Mutations in an antibody Fv designed against an Spx/MgsR family protein

The target is an Spx/MgsR family RNA polymerase-binding regulatory protein, with the sequence: MSITLYGIHNCDTCRKARRWLDEQGINHGWHDLRKDGLDDAMVNRWLDEIGSDKLINRRGPSWRKLTDKDKDRANEGDAAVFVANPTIIKRPVLNQNGTLRVGFQADDWTTLFKR

The starting Fv, numbered sequentially along each chain, with H: and L: marking its heavy and light residues, is: VH: DVQLQESGPSLVKPSQTLSLTCSVTGDSISDGRWSWIRKFPGNRLEYMGYVGDSGKAIYNPSLKSRISITRDTSKNQYYLDLNSVTTEDTATYYCANHPLDYWGQGTLVTVSA VL: DIVLTQSPATLSVTPGNSVSLSCRASQSVAFLLHWYQQKSHESPRLLIKFANERLSGIPSRFSGSGSGTDFTLSINSVETEDFGMYFCQQRNSKPSTFGGGTKLEIK

Backbone model:
Amino acid sequence: MSITLYGIHNCDTCRKARRWLDEQGINHGWHDLRKDGLDDAMVNRWLDEIGSDKLINRRGPSWRKLTDKDKDRANEGDAAVFVANPTIIKRPVLNQNGTLRVGFQADDWTTLFKR
Amino acid sequence: DVQLQESGPSLVKPSQTLSLTCSVTGDSISDGRWSWIRKFPGNRLEYMGYVGDSGKAIYNPSLKSRISITRDTSKNQYYLDLNSVTTEDTATYYCANHPLDYWGQGTLVTVSA
Amino acid sequence: DIVLTQSPATLSVTPGNSVSLSCRASQSVAFLLHWYQQKSHESPRLLIKFANERLSGIPSRFSGSGSGTDFTLSINSVETEDFGMYFCQQRNSKPSTFGGGTKLEIK
């Protein structure tokens, strides 16, 4: 059983998700996108499984600072834009035995982890 | 389980528009990515494009000037329109979900005068 | 476009023997390489995703390996139900592309 969270250490939603897993007694790995790395292959897998519509965090300042060209590239699934701008990735990314999901909602995760 | 089924004409004349419908049951097309793939005589497969969560489509660049993929979530159907067809567009056309683990049965479309 | 070259084009095998099918990419596709089986008069069936991840319900005699440009689908102890076409697909670079296929047939 392999559970890994991907995110950024100062992300509030990531902290809430990790706290929830700890409170449920669920062991998990943690991967910081800046500190532990992010490359085209990782992003391309996430784009393939999740899709750009769901993967992009459009509400943050990182997205708003992108040029229109770079926004178009991200929407069309160009991994390089995400690697250069990791904070446009919706966080956390959850990998549960190879199945990928984005975001944290306690009610959804209660069902997902059969609690 | 998801089920997909292609429908539309089996014969189309050159210069016309090829139009196909994919009817989906067992899942809602308002979520996910919904693809069209074709298989030419000689077993060559080509990924044509998809319509995604936002209702916007992403196309194979080789087809971008001629292709439209759209959806109608109220009918749980999505569509392929391929304009200005030639005999080289003769193929079996498949609809499929992402990640291509559920496919329709395929429909042969012949482009002939 | 990334070209995927599958070899051999046709592979004749006696049931019970093992085979390996090759897929080579014109440039790196990392591990984003998938394998499909297509039997006569059927739609393609996804067997292996991301180079080596077998889908649920696929027999354990099927396995995938490789990364970058060189990929292999292995079938240990081929069964009569395994005969048909096998295709690889990359989803690393747009547009996604397929290989030309390998026909697995009875010897």

All structures and binding effects here are computed estimates that only experiments could confirm.

(1) For the binder carrying L:S96R, in CDR-L3, predicted association with the target is favored over the starting design. The serine has no lasting contact, whereas the arginine forms a salt bridge with target D48, a carboxylate already paired with L:R91. This added charge pairing probably outweighs the contacts lost between H:D31 and target K54 and between H:D53 and target D53. L:L32 also gains contact with target A41. The mutant becomes the parent, the best design so far, on which further mutations are made.

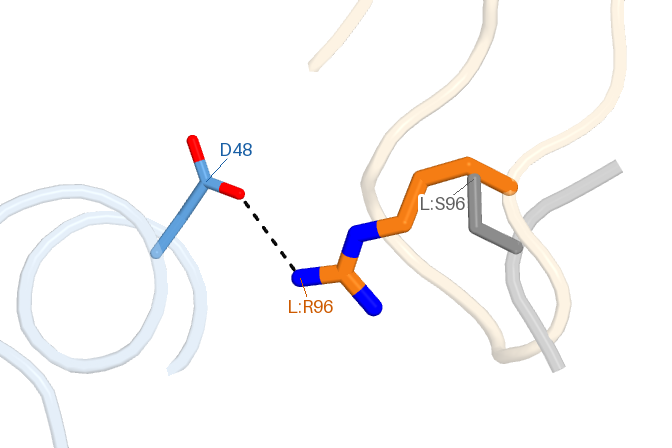
L:S96R beside target D48, with the old side chain in gray, the new one in orange and the target in blue. Here and below, any dashes link polar atoms that lie close in one sampled model; the description keeps to bonds found in a majority of the models.

(2) On this prediction, L:L32M, in CDR-L1, would make binding weaker. The leucine rests against A41, N44 and R45 on a target helix. Methionine keeps N44 and R45 and reaches D48, but loses A41. A flexible, unbranched chain may fit this surface less snugly, and the parent is retained.

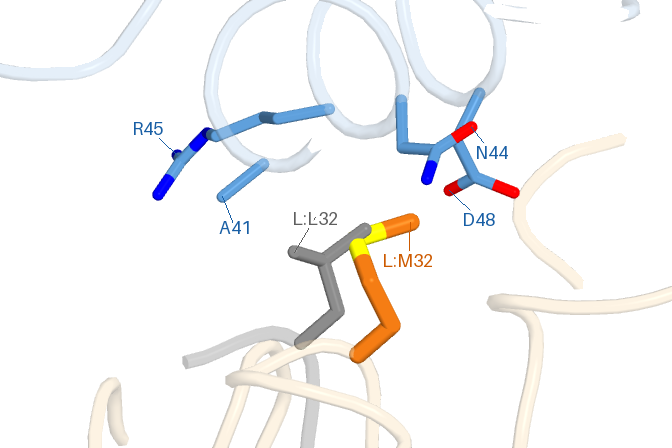
L:L32M with target A41, N44, R45 and D48.

(3) Once L:L32A is introduced, the Fv is predicted to become a much weaker binder. The mutant cannot be placed reliably on the target, so its contacts are unknown. A methyl group is presumably too short to cover A41, N44 and R45 as leucine does, and leucine stays.

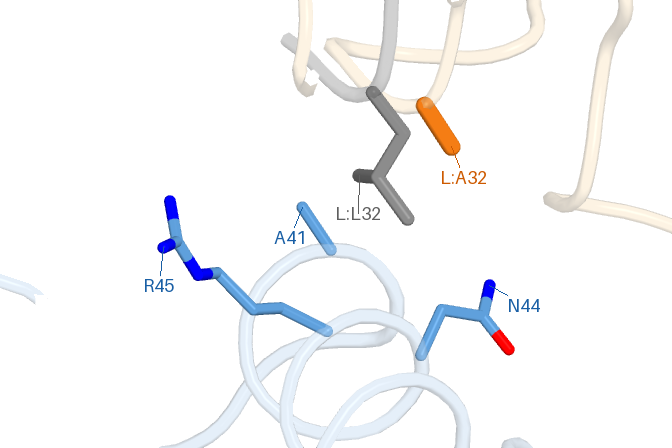
L:L32A with target A41, N44 and R45.

(4) For the binder carrying H:D53Y, in CDR-H2, modelled association is strongly disfavored relative to the parent. The aspartate lies near the like charge of target D53 but forms a salt bridge with target K54. Tyrosine removes both the repulsion and the attraction, and no dependable binding geometry emerges. The salt bridge may matter in this parent, though the contacts cannot establish the cause. The mutation is set aside.

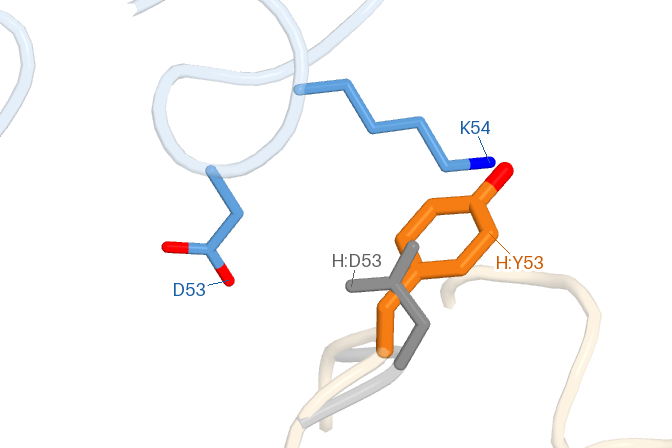
H:D53Y overlaid on the parent's pose, with target D53 and K54.

(5) On this prediction, L:F31W, in CDR-L1, would weaken binding. Phenylalanine lies against target A41 and R45; tryptophan keeps both and adds M42, while the backbone of L:N92 gains a hydrogen bond to target N44. These extra contacts do not explain the decline. The parent keeps its phenylalanine.

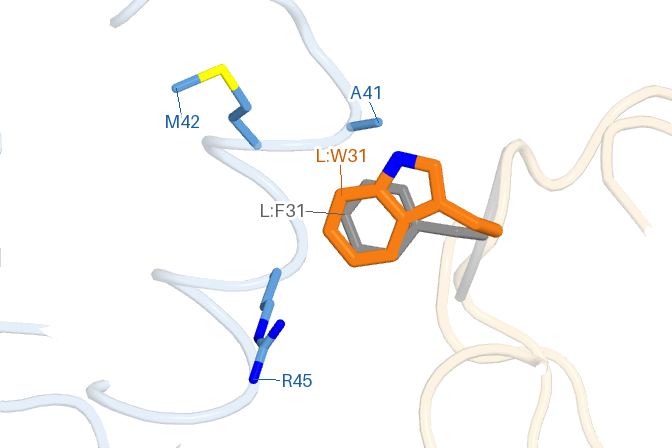
L:F31W with target A41, M42 and R45.

(6) Once H:S54D is introduced in CDR-H2, the Fv is expected to bind about as tightly as before. The serine only grazes target D53, and the aspartate brings a like charge near it. The repulsion seems to cost little, perhaps because water screens charges at the edge of an interface. The parent is unchanged.

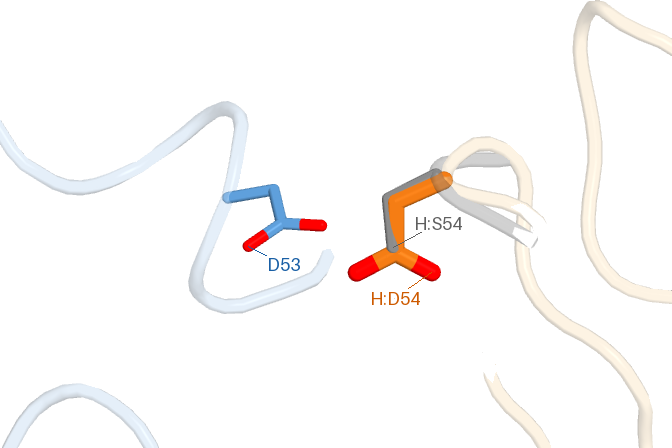
H:S54D with target D53.

(7) For the binder carrying H:R33P, H:D53Q, H:S54Y and L:R91I, predicted association is far less favorable than for the parent, and the bound arrangement is uncertain. In the parent, H:R33 of CDR-H1 hydrogen-bonds to the backbone of target L47, D48 and E49, and L:R91 of CDR-L3 pairs with D48. Neither proline nor isoleucine can do this. Glutamine also removes the charge that pairs H:D53 with target K54, and tyrosine adds bulk beside target D53. No single mutation can be blamed, and none is kept.

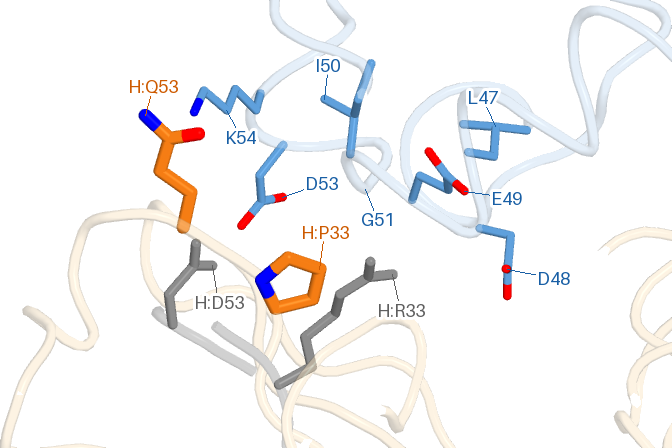
H:R33P and H:D53Q with target residues L47 to G51, D53 and K54.

(8) On this prediction, L:L32F would make binding much weaker. Phenylalanine is hydrophobic like leucine, yet the mutant has no trustworthy placement on the target. Its rigid ring may be too large for the space against target A41, N44 and R45, and it is rejected.

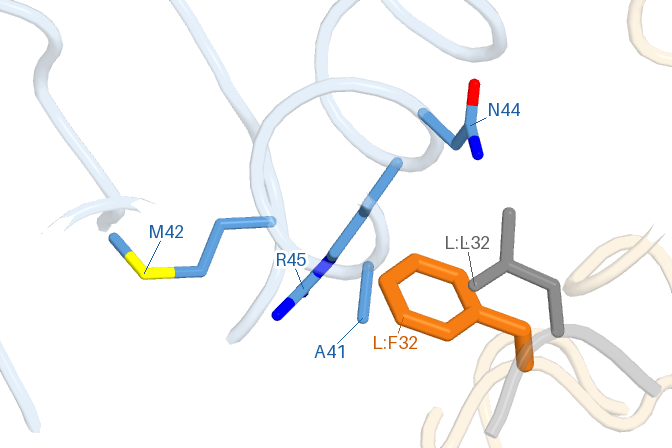
L:L32F with target A41, M42, N44 and R45.

(9) Once L:L32Y is introduced, the Fv becomes a far weaker binder in the model, again with its position unresolved. Tyrosine's hydroxyl could in principle bond to target N44 or R45, but it comes on a ring that probably fits no better than phenylalanine. Leucine remains.

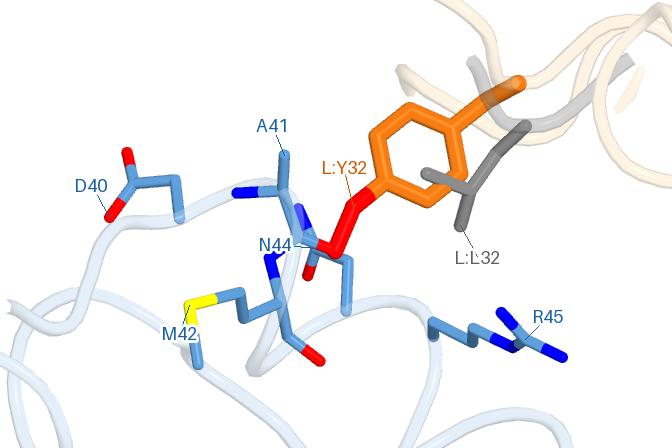
L:L32Y with target D40, A41, M42, N44 and R45.

(10) For the binder carrying L:L32T, computed association is heavily disfavored, and no reliable complex is obtained. Threonine is branched, but shorter and more polar than leucine, so it probably cannot supply the same nonpolar surface to the target helix. The parent stands.

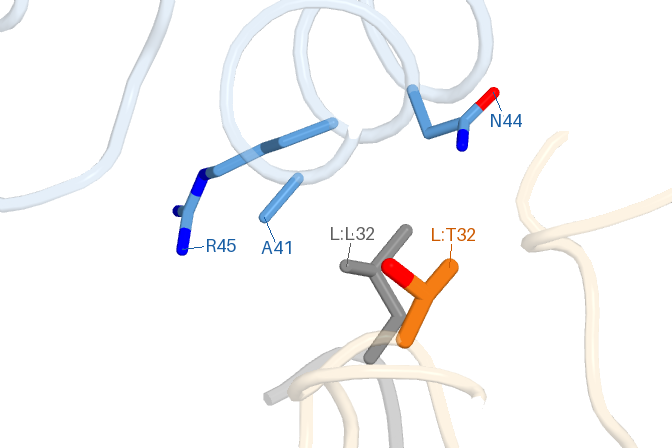
L:L32T with target A41, N44 and R45.

(11) On this prediction, L:L32H would greatly weaken binding. Its contacts cannot be assigned with confidence, and it is discarded. With smaller, aromatic and polar replacements all faring badly, and methionine losing less, the site appears to need an aliphatic side chain close to leucine in size and shape.

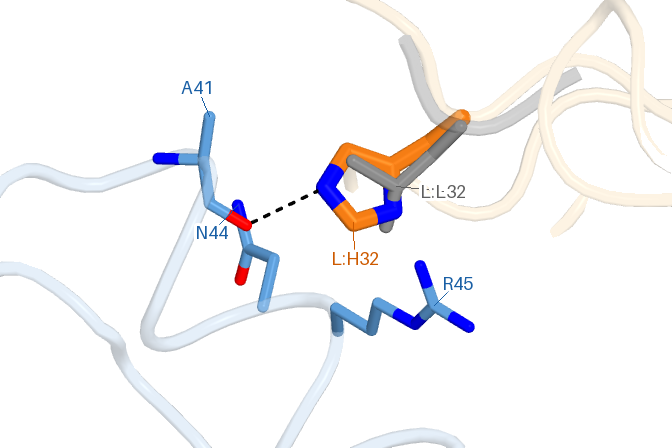
L:L32H with target A41, N44 and R45.

(12) Once L:N92S is introduced in CDR-L3, the Fv is expected to be a much weaker binder. The asparagine hydrogen-bonds to target N44, an amide pairing that the shorter serine may be unable to reproduce. This remains an inference, since the mutant's binding mode is poorly defined. Asparagine is retained.

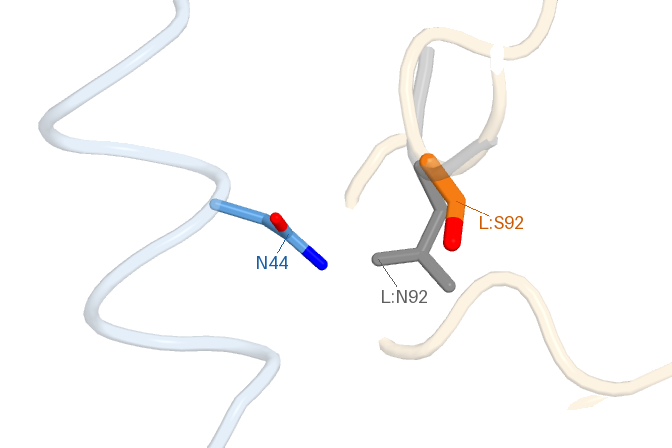
L:N92S overlaid on the parent's pose, with target N44.

(13) For the binder carrying H:G52R, in CDR-H2, predicted association is favored over the parent. Glycine makes no persistent contact, whereas arginine forms a salt bridge with target D53 and hydrogen-bonds to the backbone of target N75. A long cation plausibly suits this spot, where the binder previously offered a like charge. The backbones of H:D31 and H:D53 gain hydrogen bonds to target K54 and D53, respectively, while H:H98 loses its bond to the target D48 backbone. This mutant, which also carries L:S96R, becomes the parent.

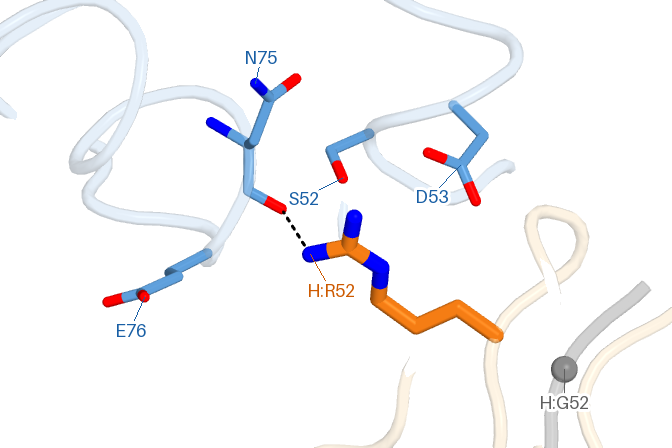
H:G52R with target S52, D53, N75 and E76.

(14) On this prediction, H:D53Y, H:P99R, L:F50Y and L:N52S together would make binding stronger. H:Y53 gives up the salt bridge with target K54 and the repulsion from target D53, but lies against both and keeps its backbone hydrogen bond to D53. In CDR-H3, H:R99 replaces a noncontacting proline, forming a salt bridge with target E49 and a hydrogen bond to its backbone. In CDR-L2, L:Y50 preserves the ring's contact with target R45 and E49 and adds hydrogen bonds to D48 and E49, while L:S52, like the asparagine before it, stays out of contact. H:R52 gains a hydrogen bond to target S52, though H:D31 and H:S54 lose theirs to the target.

Better pairing of the acidic residues is a plausible explanation, but no mutation is isolated. H:D53Y fared badly alone in an earlier parent, so its new surroundings may accommodate it or its companions may offset its cost. All four pass into the new parent.

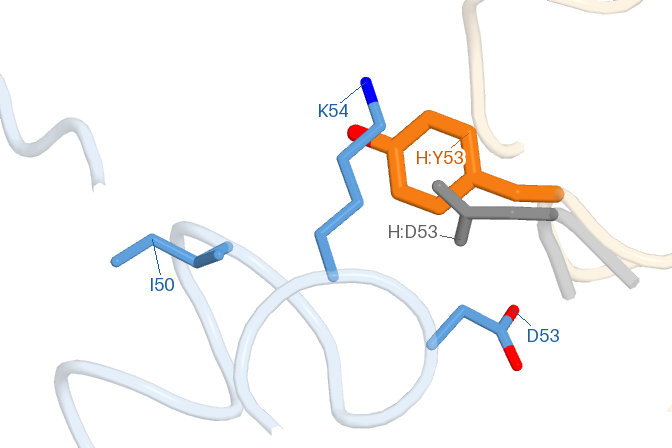
H:D53Y with target I50, D53 and K54.

(15) Once L:L32F is introduced into this parent, the Fv is again predicted to become a far weaker binder. Leucine here touches target A41 and N44, and the ring once more leaves the complex without a dependable structure. The gains elsewhere do not seem to relax this site's shape requirement, so leucine stays.

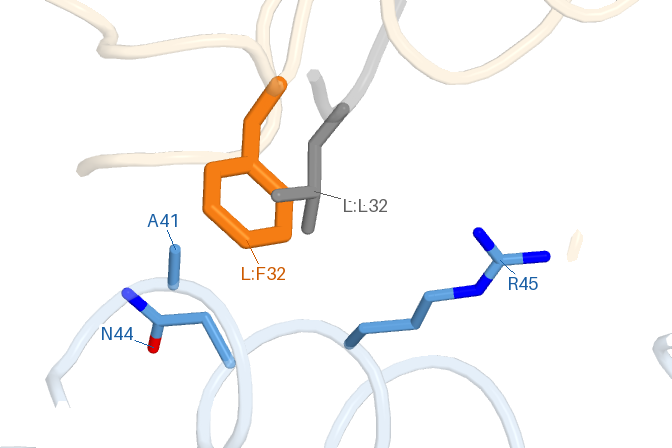
L:L32F with target A41, N44 and R45.

(16) For the binder carrying H:R52S, L:L32P, L:N92P and L:R96A, modelled association is strongly disfavored relative to the parent. H:S52 only brushes target D53, losing arginine's salt bridge and its hydrogen bonds to target S52 and N75. Both prolines make only glancing contact with target N44, and L:A96 abandons the salt bridge to D48. Framework residue L:K49 also loses target E49 and G98, although H:Y53 gains target I50. The damage probably reflects several losses that cannot be separated here, and the parent is kept.

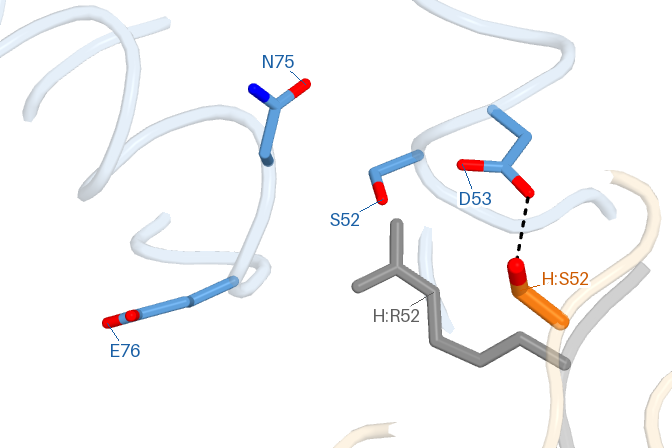
H:R52S with target S52, D53, N75 and E76.

(17) On this prediction, H:D101T, in CDR-H3, would make binding essentially no different. Neither side chain has a lasting target contact, which fits the small effect. L:K49 loses its salt bridge with target E49, suggesting that this pairing is dispensable here. The mutation is not adopted.

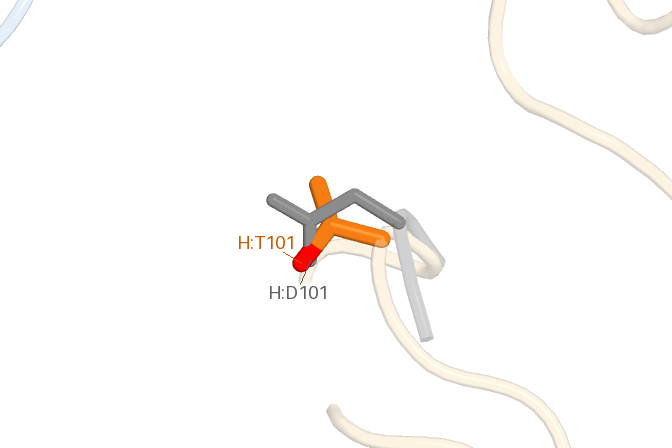
H:D101T, with no target residue near enough to be drawn.

(18) Once H:Y53T, L:F31H, L:E53V and L:R91N are introduced, the Fv is expected to become a much weaker binder. H:T53 keeps the backbone hydrogen bond to target D53 but loses the ring's contact with D53 and K54. L:H31 scarcely reaches target A41 and R45, and L:V53, in CDR-L2, forfeits the salt bridge with R45. L:N91 still touches target D48, but with a neutral hydrogen bond in place of a salt bridge. H:R52 also moves near the like charge of target R58. Reduced packing and charge pairing probably both contribute, and none of the mutations is carried forward.

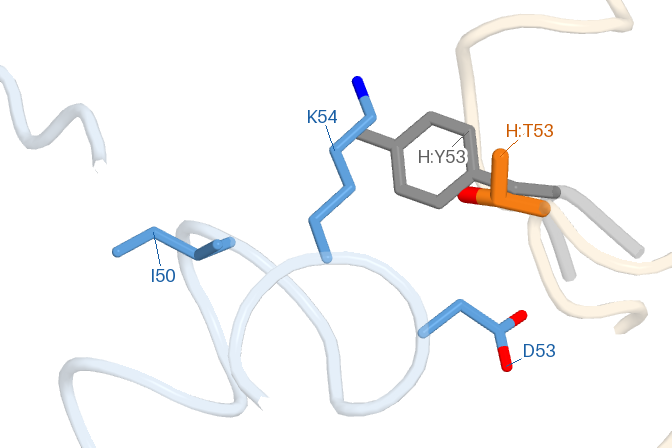
H:Y53T with target I50, D53 and K54.

The best design overall is mutant 14, which carries H:G52R, H:D53Y, H:P99R, L:F50Y, L:N52S and L:S96R. It is predicted to bind far better than the starting Fv, through a confidently modelled interface.

Its sequence is: VH: DVQLQESGPSLVKPSQTLSLTCSVTGDSISDGRWSWIRKFPGNRLEYMGYVRYSGKAIYNPSLKSRISITRDTSKNQYYLDLNSVTTEDTATYYCANHRLDYWGQGTLVTVSA VL: DIVLTQSPATLSVTPGNSVSLSCRASQSVAFLLHWYQQKSHESPRLLIKYASERLSGIPSRFSGSGSGTDFTLSINSVETEDFGMYFCQQRNSKPRTFGGGTKLEIK

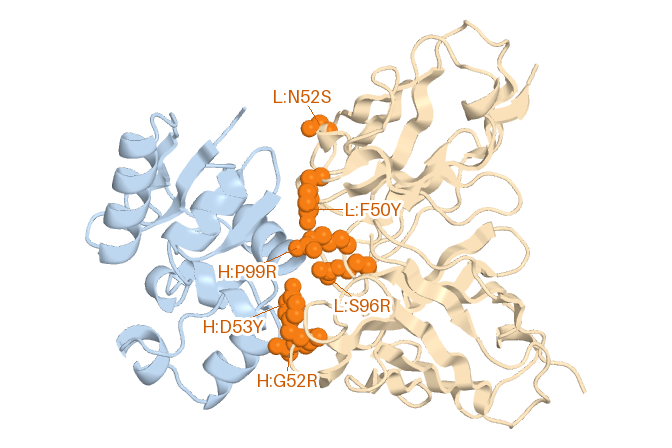
The whole final complex, with the target in pale blue, the binder in pale orange and the side chains that differ from the start as orange spheres.

The predictions favor a binder that meets the target's acidic residues with long, positive side chains: L:R91 and L:R96 at D48, H:R52 at D53, and H:R99 at E49. The arginines at L:96 and H:52 each help when added alone, whereas H:R99, L:Y50 and H:Y53 are supported only as part of a group. In the best design, H:R33 bonds to the target backbone from L47 to E49, L:K94 to the backbone of target E76, and L:E53 supplies the opposite charge for target R45.

Along the target helix bearing A41, N44 and R45, the predictions favor a precise fit: leucine at L:32, phenylalanine rather than tryptophan at L:31, and asparagine rather than serine at L:92. They argue against smaller, polar or aromatic residues at L:32, against tyrosine at H:53 as a lone change in the earlier parent, and against combinations that strip arginines from the acidic patch. Aspartate at H:54 and threonine at H:101 are tolerated, but neither offers a predicted gain.